Engineer: The target is a DUF1844 domain-containing protein from unclassified Candidatus Omnitrophota, possibly just one domain of it: MVEETGLPEPTFAAFLSSLSMQAMMALGELPIPGTNQRREDLEQARYLIDTLGLLQQKTQGNLTPEESQFLENALYELRMRYTQRLQASIPPPPGEPRR

The starting antibody Fv is: VH: QVQLVQSGAEVKKPGSSVKVSCKASGGLSDPEFISWVRQAPGQGLEWMGWILTVFREANYAQKFQGRVIITADESSNTAYMELNSLKSEDTAVYYCAKLDFLLDLSLGAIYLLGMDIWGQGTMVTVSS VL: DIVLTQTPLSLPVSLGDQASISCRSSQSLVYSGGGSLLHWYLQKPGQSPKLLIYKASNRASGVPDRFSGSGSGTDFTLKISRVEAEDLGVYFCSQTLSFDDITFGAGTKLELK

Co-folded model of the target and the binder:
């Protein structure tokens, strides 16, 4: 017996959006689903960002201009936020005020 | 808590373009889905597309593909919808709305939910 | 494309009546989490739409308990147990199962007899 499901046809946009949002969650930029809490996990964030970078490399020449632009934008934004979060996690040098 | 405030009414000639703004009071620094929906006088609701903001990823309804451009500007906390090659049947109220989502970690999937916060609407009249 | 068919298109009522509005989907709206990605909106005259019900049966914040949604898969119902004047307007169902093809029903106008 086959149960009827309404699962939509998978799209590359949905897949990339999911990975990008998981990276944002790992950066502490989104709440953990089902909670109001945000948790920064920079190792997970880097892994997800590197995975998106690998996808960009492996899909080179096979993306629409829109898909390629999205992936470029996502990587740029995620990498910038990762760097900002990493710098904020490093204690300032002795004698400098903490910001 | 987020409020969406849209630009004012516009009167346009056929063949021209319109660009409607939607300013988010809570900012656009977090990734959010901002959806655009129109309603011709006396008619139903018609989805035009959405943008996943900080990543500037836009998706369009097939009917509007090639005529609509949806963008977002984080520095001004504003999303935009531009509709080109206007015709009289494009006369409508244009709404922006925040489209909720569910991130399912067990499947690594994202699902769209309802539009729970709407702008006040922008009337666009296309007449010669 | 997922087509949503609402019935009736016009529903005349007296205040205090029970009202029932149907939405039928051309394909199942069940998602991997087991619920259905069907939502209900009310648009009062001169106002923006307002979300009433999400995922078939969940009331949005601030929505009175006289509104209830039911159904799964392809057949959905919105019920109003006792119609009040502020409930008059046009009700739309909408689906978000399609990530890039959100659609609405044609609407049901709830109006006084």
């Amino acid at each position: 017996m086959v149960e009827e499901t309404g699962l939509p046809e998978p799209t590359f946009a949905a897949f990339l959006s999911s990975l990008s949002m998981q990276a944002m969650m790992a950066l502490g930029e989104l709440p953990i689903p089902g909670t109001n809490q945000r948790r920064e996990d920079l190792e997970q964030a880097r892994y997800l960002i590197d995975t998106l970078g690998l996808l960009q490399q492996k899909t080179q020449g096979n993306l629409t201009p829109e898909e390629s632009q999205f992936l470029e934008n996502a990587l740029y934004e995620l990498r910038m936020r990762y760097t900002q979060r990493l710098q904020a996690s490093i204690p300032p040098p002795p004698g400098e005020p903490r910001r | 808590q987020v409020q969406l405030v849209q630009s004012g009414a516009e009167v346009k000639k056929p063949g021209s373009s319109v660009k409607v703004s939607c300013k988010a009071s809570g900012g656009l620094s977090d990734p959010e889905f901002i959806s655009w929906v129109r309603q011709a006088p006396g008619q139903g609701l018609e989805w035009m597309g959405w943008i996943l903001t900080v990543f500037r990823e836009a998706n369009y309804a097939q009917k509007f593909q090639g005529r609509v451009i949806i963008t977002a500007d984080e520095s001004s906390n504003t999303a935009y919808m531009e509709l080109n090659s206007l015709k009289s049947e494009d006369t409508a109220v244009y709404y922006c709305a925040k489209l909720d989502f569910l991130l399912d970690l067990s499947l690594g999937a994202i699902y769209l939910l309802g539009m729970d916060i709407w702008g006040q609407g922008t009337m666009v009249t296309v007449s010669s | 494309d997922i087509v949503l068919t609402q019935t009736p298109l016009s529903l005349p009522v007296s205040l205090g009546d029970q009202a029932s509005i149907s939405c039928r989907s051309s394909q199942s709206l069940v998602y991997s989490g087991g619920g259905s990605l069907l939502h209900w909106y009310l648009q009062k005259p001169g106002q923006s739409p307002k979300l009433l019900i999400y995922k078939a049966s969940n009331r949005a914040s601030g929505v009175p308990d006289r509104f209830s949604g039911s159904g799964s898969g392809t057949d959905f119902t919105l019920k109003i147990s006792r119609v009040e004047a502020e409930d008059l307007g046009v009700y739309f169902c909408s689906q978000t199962l399609s990530f890039d093809d959100i659609t609405f029903g044609a609407g049901t106008k709830l109006e006084l007899k």

Analyst: All structures and changes in binding here are computed, and none has been confirmed by measurement.

Engineer: Numbering each chain sequentially, with H: for heavy, L: for light and no prefix for the target, what about H:Leu103 to Tyr with L:Val30 to Ala? The leucine, in CDR-H3, rests on Met21 and Gln22, while the CDR-L1 valine grazes Thr5, Gly6 and Leu7.

Analyst: Predicted binding is far weaker, so the start remains the working design. The tyrosine hydrogen-bonds to Gln22 and the Ser18 backbone and reaches Met25 and Pro33, but the alanine loses Leu7, and L:Phe99 leaves Ser17. The contacts don't explain so large a drop.

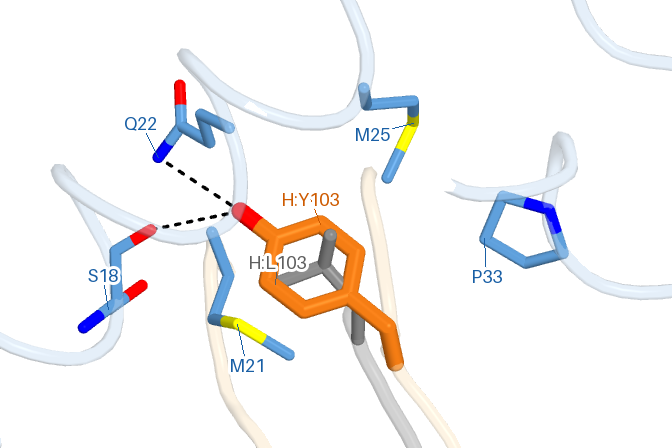
H:Leu103 to Tyr beside Ser18, Met21, Gln22, Met25 and Pro33, with the old side chain gray, the new one orange and target residues blue. The close-ups each come from a single predicted structure, whose polar contacts are dashed; some don't hold up in repeat predictions, and the text doesn't count them.

Engineer: How about H:Phe101 to Lys with H:Gly108 to Val? In CDR-H3, the ring lies against Met21 and the glycine backbone hydrogen-bonds to Ser18.

Analyst: This mutant is far less likely to bind, by the model, and has no reliable placement on the target. A charge may suit Met21 poorly, or valine may crowd the loop.

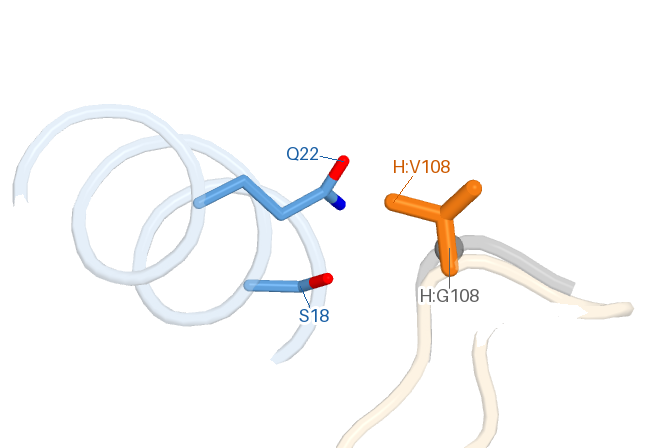
H:Gly108 to Val near Ser18 and Gln22, with the mutant laid onto the earlier design's pose.

Engineer: In CDR-H2, take H:Phe55 to Val and H:Glu57 to Arg. The phenylalanine sits among Ser20, Met24, Phe70, Ala74, Glu77 and Leu78, its backbone bonded to Asn73. The glutamate touches Phe70.

Analyst: Predicted binding is much weaker, and the docking is too uncertain to read contacts from. Valine probably cannot fill that largely hydrophobic pocket, though the arginine may share the blame.

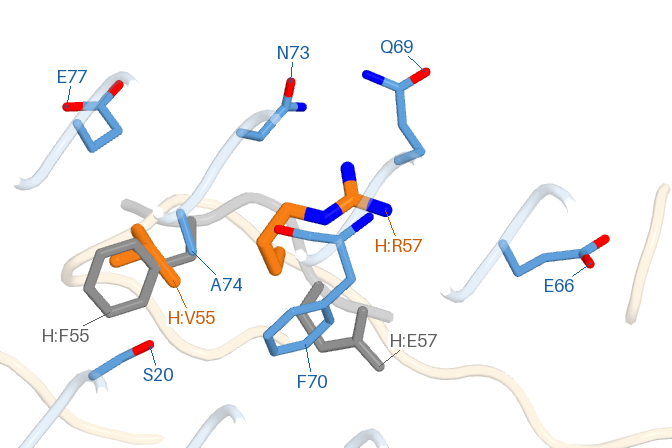
H:Phe55 to Val and H:Glu57 to Arg, with Ser20, Phe70, Asn73, Ala74 and Glu77.

Engineer: What comes of H:Phe101 to Tyr, at the Met21 contact, with L:Leu97 to Trp, where CDR-L3 meets Pro8?

Analyst: The model makes this one more likely to bind, and both mutations enter the working design. Each ring keeps its predecessor's partner. H:Glu57 gains Ala13, while framework H:Glu74 loses its salt bridge to Arg81. Tryptophan may offer the proline a broader face, but neither mutation can be credited alone.

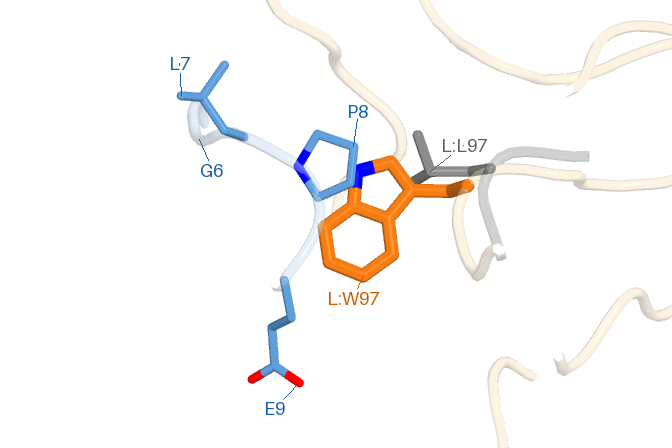
L:Leu97 to Trp alongside Gly6, Leu7, Pro8 and Glu9.

Engineer: And H:Pro31 to Met with L:Ser28 to Tyr? The CDR-H1 proline touches Met21 and Met24, whereas the CDR-L1 serine has no consistent partner.

Analyst: Predicted binding is about the same, so neither is kept. The methionine makes no lasting contact and the salt bridge from H:Asp30 to Arg38 goes. However, H:Glu32 takes over Met21, H:Val54 reaches Met24, and the tyrosine finds Glu4. Gains and losses seem to cancel.

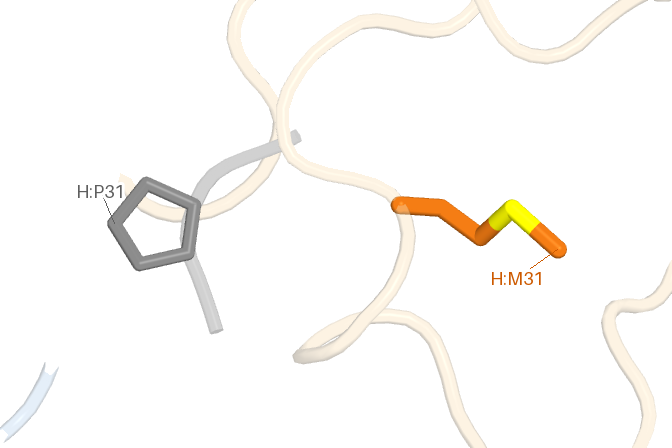
H:Pro31 to Met, with the old binder laid onto the new pose and no target residue close enough to draw.

Engineer: Consider H:Ile110 to Thr and L:Val30 to Arg. The CDR-H3 isoleucine leans on Ala14 and Ser18, and the valine skims Gly6, Leu7 and Pro8.

Analyst: That pair is less likely to bind, by the model. The arginine forms a salt bridge with Glu3 and a backbone hydrogen bond with Gly6, but the threonine only brushes Ser18. Polar links to an exposed tail may not repay the nonpolar contact lost on the helix.

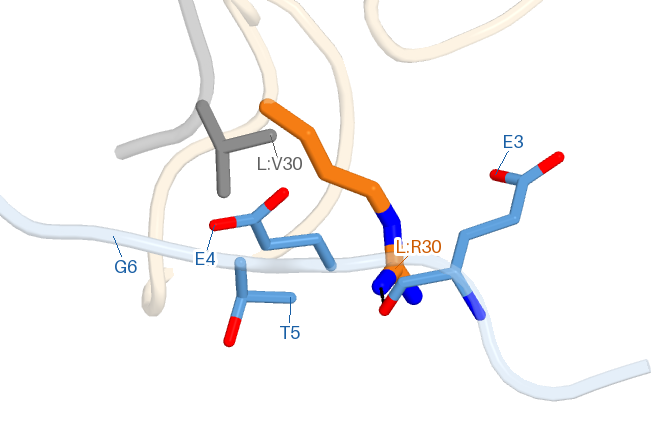
L:Val30 to Arg next to Glu3, Glu4, Thr5 and Gly6.

Engineer: What about H:Tyr101 to Arg with H:Leu105 to Val? The tyrosine covers Met21, and the leucine, further along CDR-H3, spans Gln22, Met25 and Pro33.

Analyst: Predicted binding falls sharply, and no dependable pose emerges. As with lysine, a positive charge at H:101 accompanies a large loss, suggesting Met21 prefers an uncharged ring. Both cases include another mutation, though.

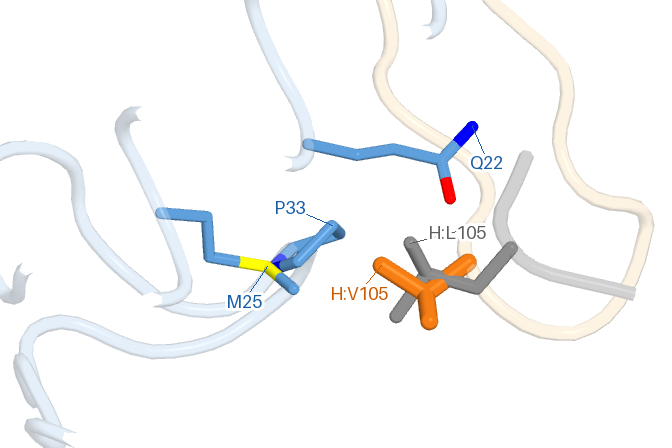
H:Leu105 to Val near Gln22, Met25 and Pro33, with the mutant laid onto the earlier design's pose.

Engineer: Suppose we take H:Glu57 to His and H:Ala109 to Tyr. The glutamate touches Ala13 and Phe70 and hydrogen-bonds to Ser17. The CDR-H3 alanine hardly reaches Ser18.

Analyst: Predicted binding is stronger, and the working design takes both. The histidine keeps Phe70, which H:Leu52 now touches too. The tyrosine lies against Pro8 and Ala14, with its backbone bonded to Ser18. Covering these nonpolar surfaces plausibly outweighs H:Leu105 leaving Met25 and Pro33.

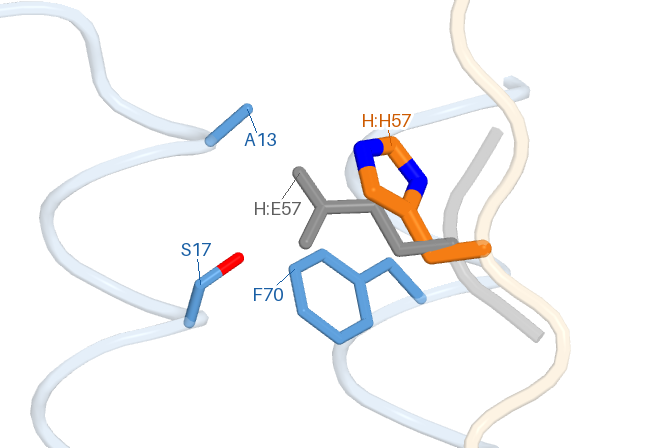
H:Glu57 to His with Ala13, Ser17 and Phe70.

Engineer: How does H:Phe55 to Val fare alongside H:Leu105 to Lys? The ring occupies the pocket around Met24, Phe70 and Leu78, and the leucine now rests only on Gln22.

Analyst: By the model, it is much less likely to bind. Valine retains only Phe70 and Ala74, the lysine scarcely meets Gln22, and H:Ser29 loses its backbone bond to Arg81. Both mutants with this valine fare badly, which points to an underfilled pocket.

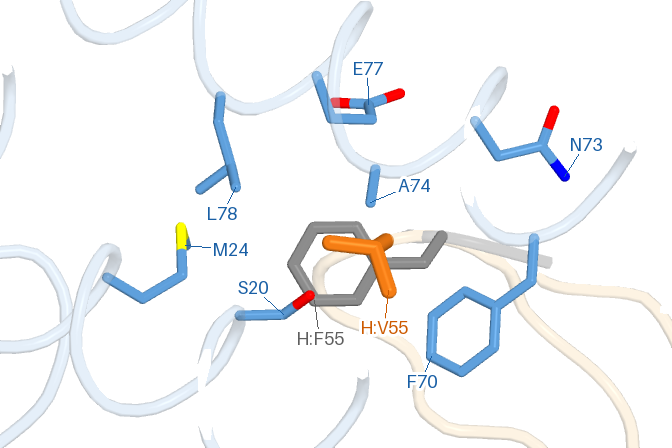
H:Phe55 to Val amid Ser20, Met24, Phe70, Ala74, Glu77 and Leu78.

Engineer: Now H:Leu103 to Ile with H:Tyr109 to Leu? The leucine contacts Ser18 and Met21, and the tyrosine Pro8, Ala14 and Ser18.

Analyst: Predicted binding hardly moves, and the working design stands. The isoleucine shifts to Met25 and H:Leu105 regains Pro33, while the new leucine only skims Leu7, Pro8 and Ser18. Those gains may offset the looser fit, so the tyrosine doesn't look indispensable.

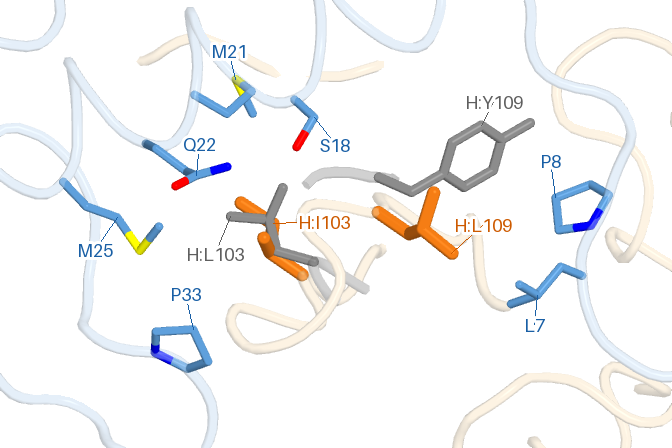
H:Leu103 to Ile and H:Tyr109 to Leu, with Leu7, Pro8, Ser18, Met21, Met25 and Pro33.

Engineer: What happens with H:Asp30 to Glu and H:Leu105 to Pro? The CDR-H1 aspartate pairs with Arg38 but sits near the like-charged Glu29. The leucine touches Gln22.

Analyst: The mutant is more likely to bind, by the model, and becomes the working design. Glutamate keeps the salt bridge, adds contact with Leu30 and no longer sits close to Glu29. Proline holds Gln22, though H:Gly108 loses its bond to Ser18. Less repulsion, a stiffer loop, or both could be responsible.

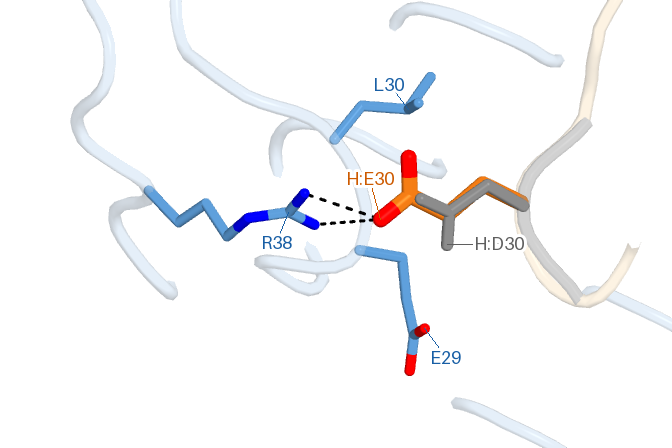
H:Asp30 to Glu among Glu29, Leu30 and Arg38.

Engineer: And H:His57 to Met with L:Tyr31 to Thr? The histidine meets Ala13 and Phe70, and the CDR-L1 tyrosine just grazes Gly6.

Analyst: Here predicted binding is weaker. Methionine keeps the same partners, threonine lightly touches Thr5 and Gly6, and H:Leu52 trades Phe70 for Ser17. Such modest shifts offer no clear explanation.

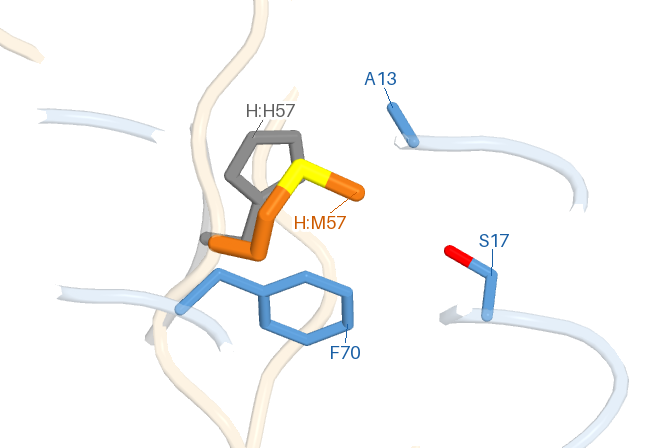
H:His57 to Met beside Ala13, Ser17 and Phe70.

Engineer: Take H:Val54 to Phe, where CDR-H2 lies against Glu77, together with H:Tyr101 to Gly, at Met21.

Analyst: The model finds it less likely to bind. The phenylalanine extends to Met24 and Arg81, but glycine has no stable contact, and H:Leu52 also leaves Met21. Uncovering that methionine probably costs more than the new ring returns.

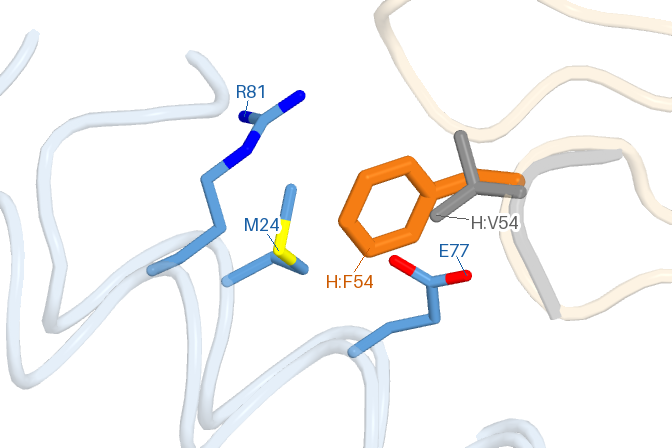
H:Val54 to Phe with Met24, Glu77 and Arg81.

Engineer: What of H:Gly108 to Ser and L:Ser28 to Thr? The glycine lies at the edge of Ala14, Phe15 and Ser18, and the serine at the edge of Glu4.

Analyst: There is no real change in predicted binding, so neither carries forward. The new serine settles against Phe15 and the threonine has no regular partner. A small side chain apparently fits at H:108, and L:28 seems to matter little.

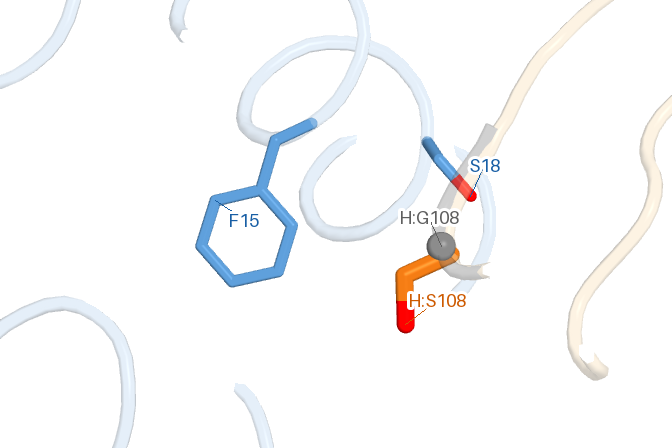
H:Gly108 to Ser next to Phe15 and Ser18.

Engineer: How about H:Glu30 to Tyr with H:Ile110 to Thr? The glutamate engages Leu30 and Arg38, and the isoleucine sits on Ser18.

Analyst: Predicted binding weakens. Tyrosine touches Glu29 but gives up the salt bridge, and threonine only brushes Ser17, Ser18 and Met21. The lost charge pair may matter, and this threonine again accompanies a decline, hinting that H:110 needs nonpolar bulk.

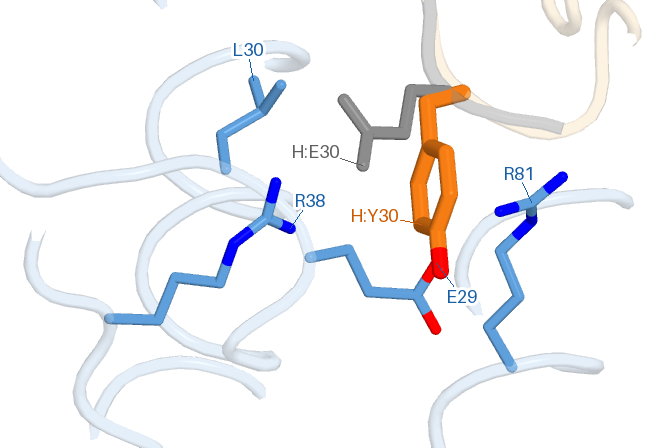
H:Glu30 to Tyr near Glu29, Leu30, Arg38 and Arg81.

Engineer: Then H:Pro105 to Ala with H:Tyr109 to Gly? The proline meets Gln22, while the tyrosine covers Pro8 and Ala14 and bonds to Ser18 through its backbone.

Analyst: This is less likely to bind, by the model. Glycine preserves the Ser18 bond but loses Pro8 and Ala14, and alanine hardly reaches Gln22. H:Leu107 also leaves Leu7, and L:Ser32 loses its backbone bond to Gly6. CDR-H3 probably ends up both less filled out and more flexible.

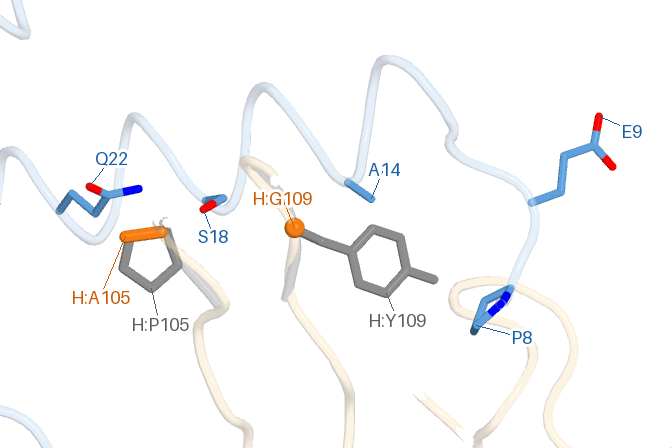
H:Tyr109 to Gly and H:Pro105 to Ala, with Pro8, Ala14, Ser18 and Gln22.

Engineer: What about H:Phe55 to Glu with H:Tyr109 to Arg? These rings sit in the Met24, Phe70 and Leu78 pocket and over Pro8 and Ala14, respectively.

Analyst: Predicted binding is far weaker. Glutamate hydrogen-bonds to Ser20 and still touches Phe70 and Ala74, but loses Met24, Glu77 and Leu78. Arginine keeps only the backbone bond to Ser18. Both put charge on nonpolar surfaces, and an acid near Glu77 is probably especially costly.

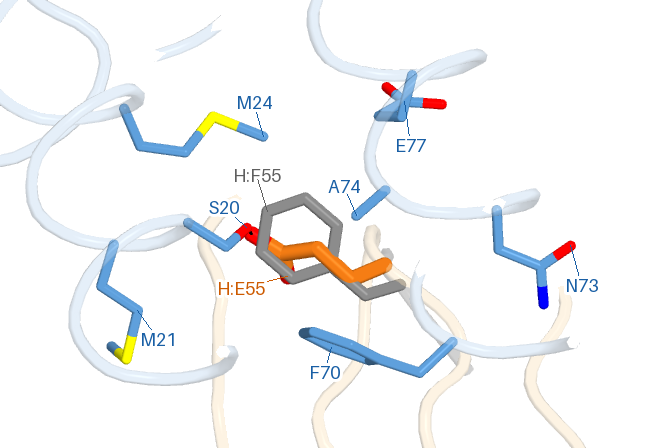
H:Phe55 to Glu among Ser20, Met21, Met24, Phe70, Ala74 and Glu77.

Engineer: Which design comes out best overall?

Analyst: The one combining H:Asp30 to Glu, H:Glu57 to His, H:Phe101 to Tyr, H:Leu105 to Pro, H:Ala109 to Tyr and L:Leu97 to Trp. Its modelled interface is confident, and its predicted binding is far stronger than the start's: VH: QVQLVQSGAEVKKPGSSVKVSCKASGGLSEPEFISWVRQAPGQGLEWMGWILTVFRHANYAQKFQGRVIITADESSNTAYMELNSLKSEDTAVYYCAKLDYLLDPSLGYIYLLGMDIWGQGTMVTVSS VL: DIVLTQTPLSLPVSLGDQASISCRSSQSLVYSGGGSLLHWYLQKPGQSPKLLIYKASNRASGVPDRFSGSGSGTDFTLKISRVEAEDLGVYFCSQTWSFDDITFGAGTKLELK

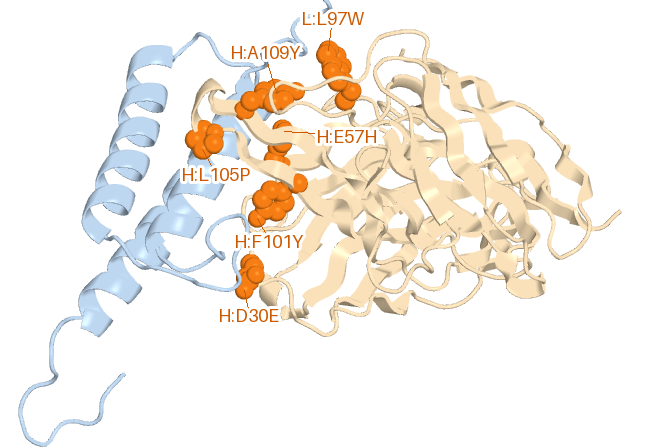
The whole final complex, with the target pale blue, the binder pale orange and side chains that differ from the start as orange spheres.

Engineer: So what does this target want from a binder?

Analyst: The predictions favor nonpolar cover on its helices, mostly from the heavy chain. They point to a large aromatic at H:55, filling the pocket lined by Met24, Phe70, Ala74 and Leu78, and phenylalanine or tyrosine at H:101 against Met21. Nearby, they favor histidine at H:57 beside Phe70, an aliphatic residue at H:103, proline at H:105, a small residue at H:108, an uncharged, bulky one at H:109 near Pro8, and isoleucine at H:110 on Ser18. At the rim, glutamate at H:30 suits Arg38, and tryptophan at L:97 is part of a favorable pair.

They disfavor shrinking or charging H:55, H:101 or H:109, and threonine at H:110. Extra contacts between CDR-L1 and the target's N-terminal tail bring no evident predicted gain. Since every mutant carries paired mutations, each single-position preference remains an inference.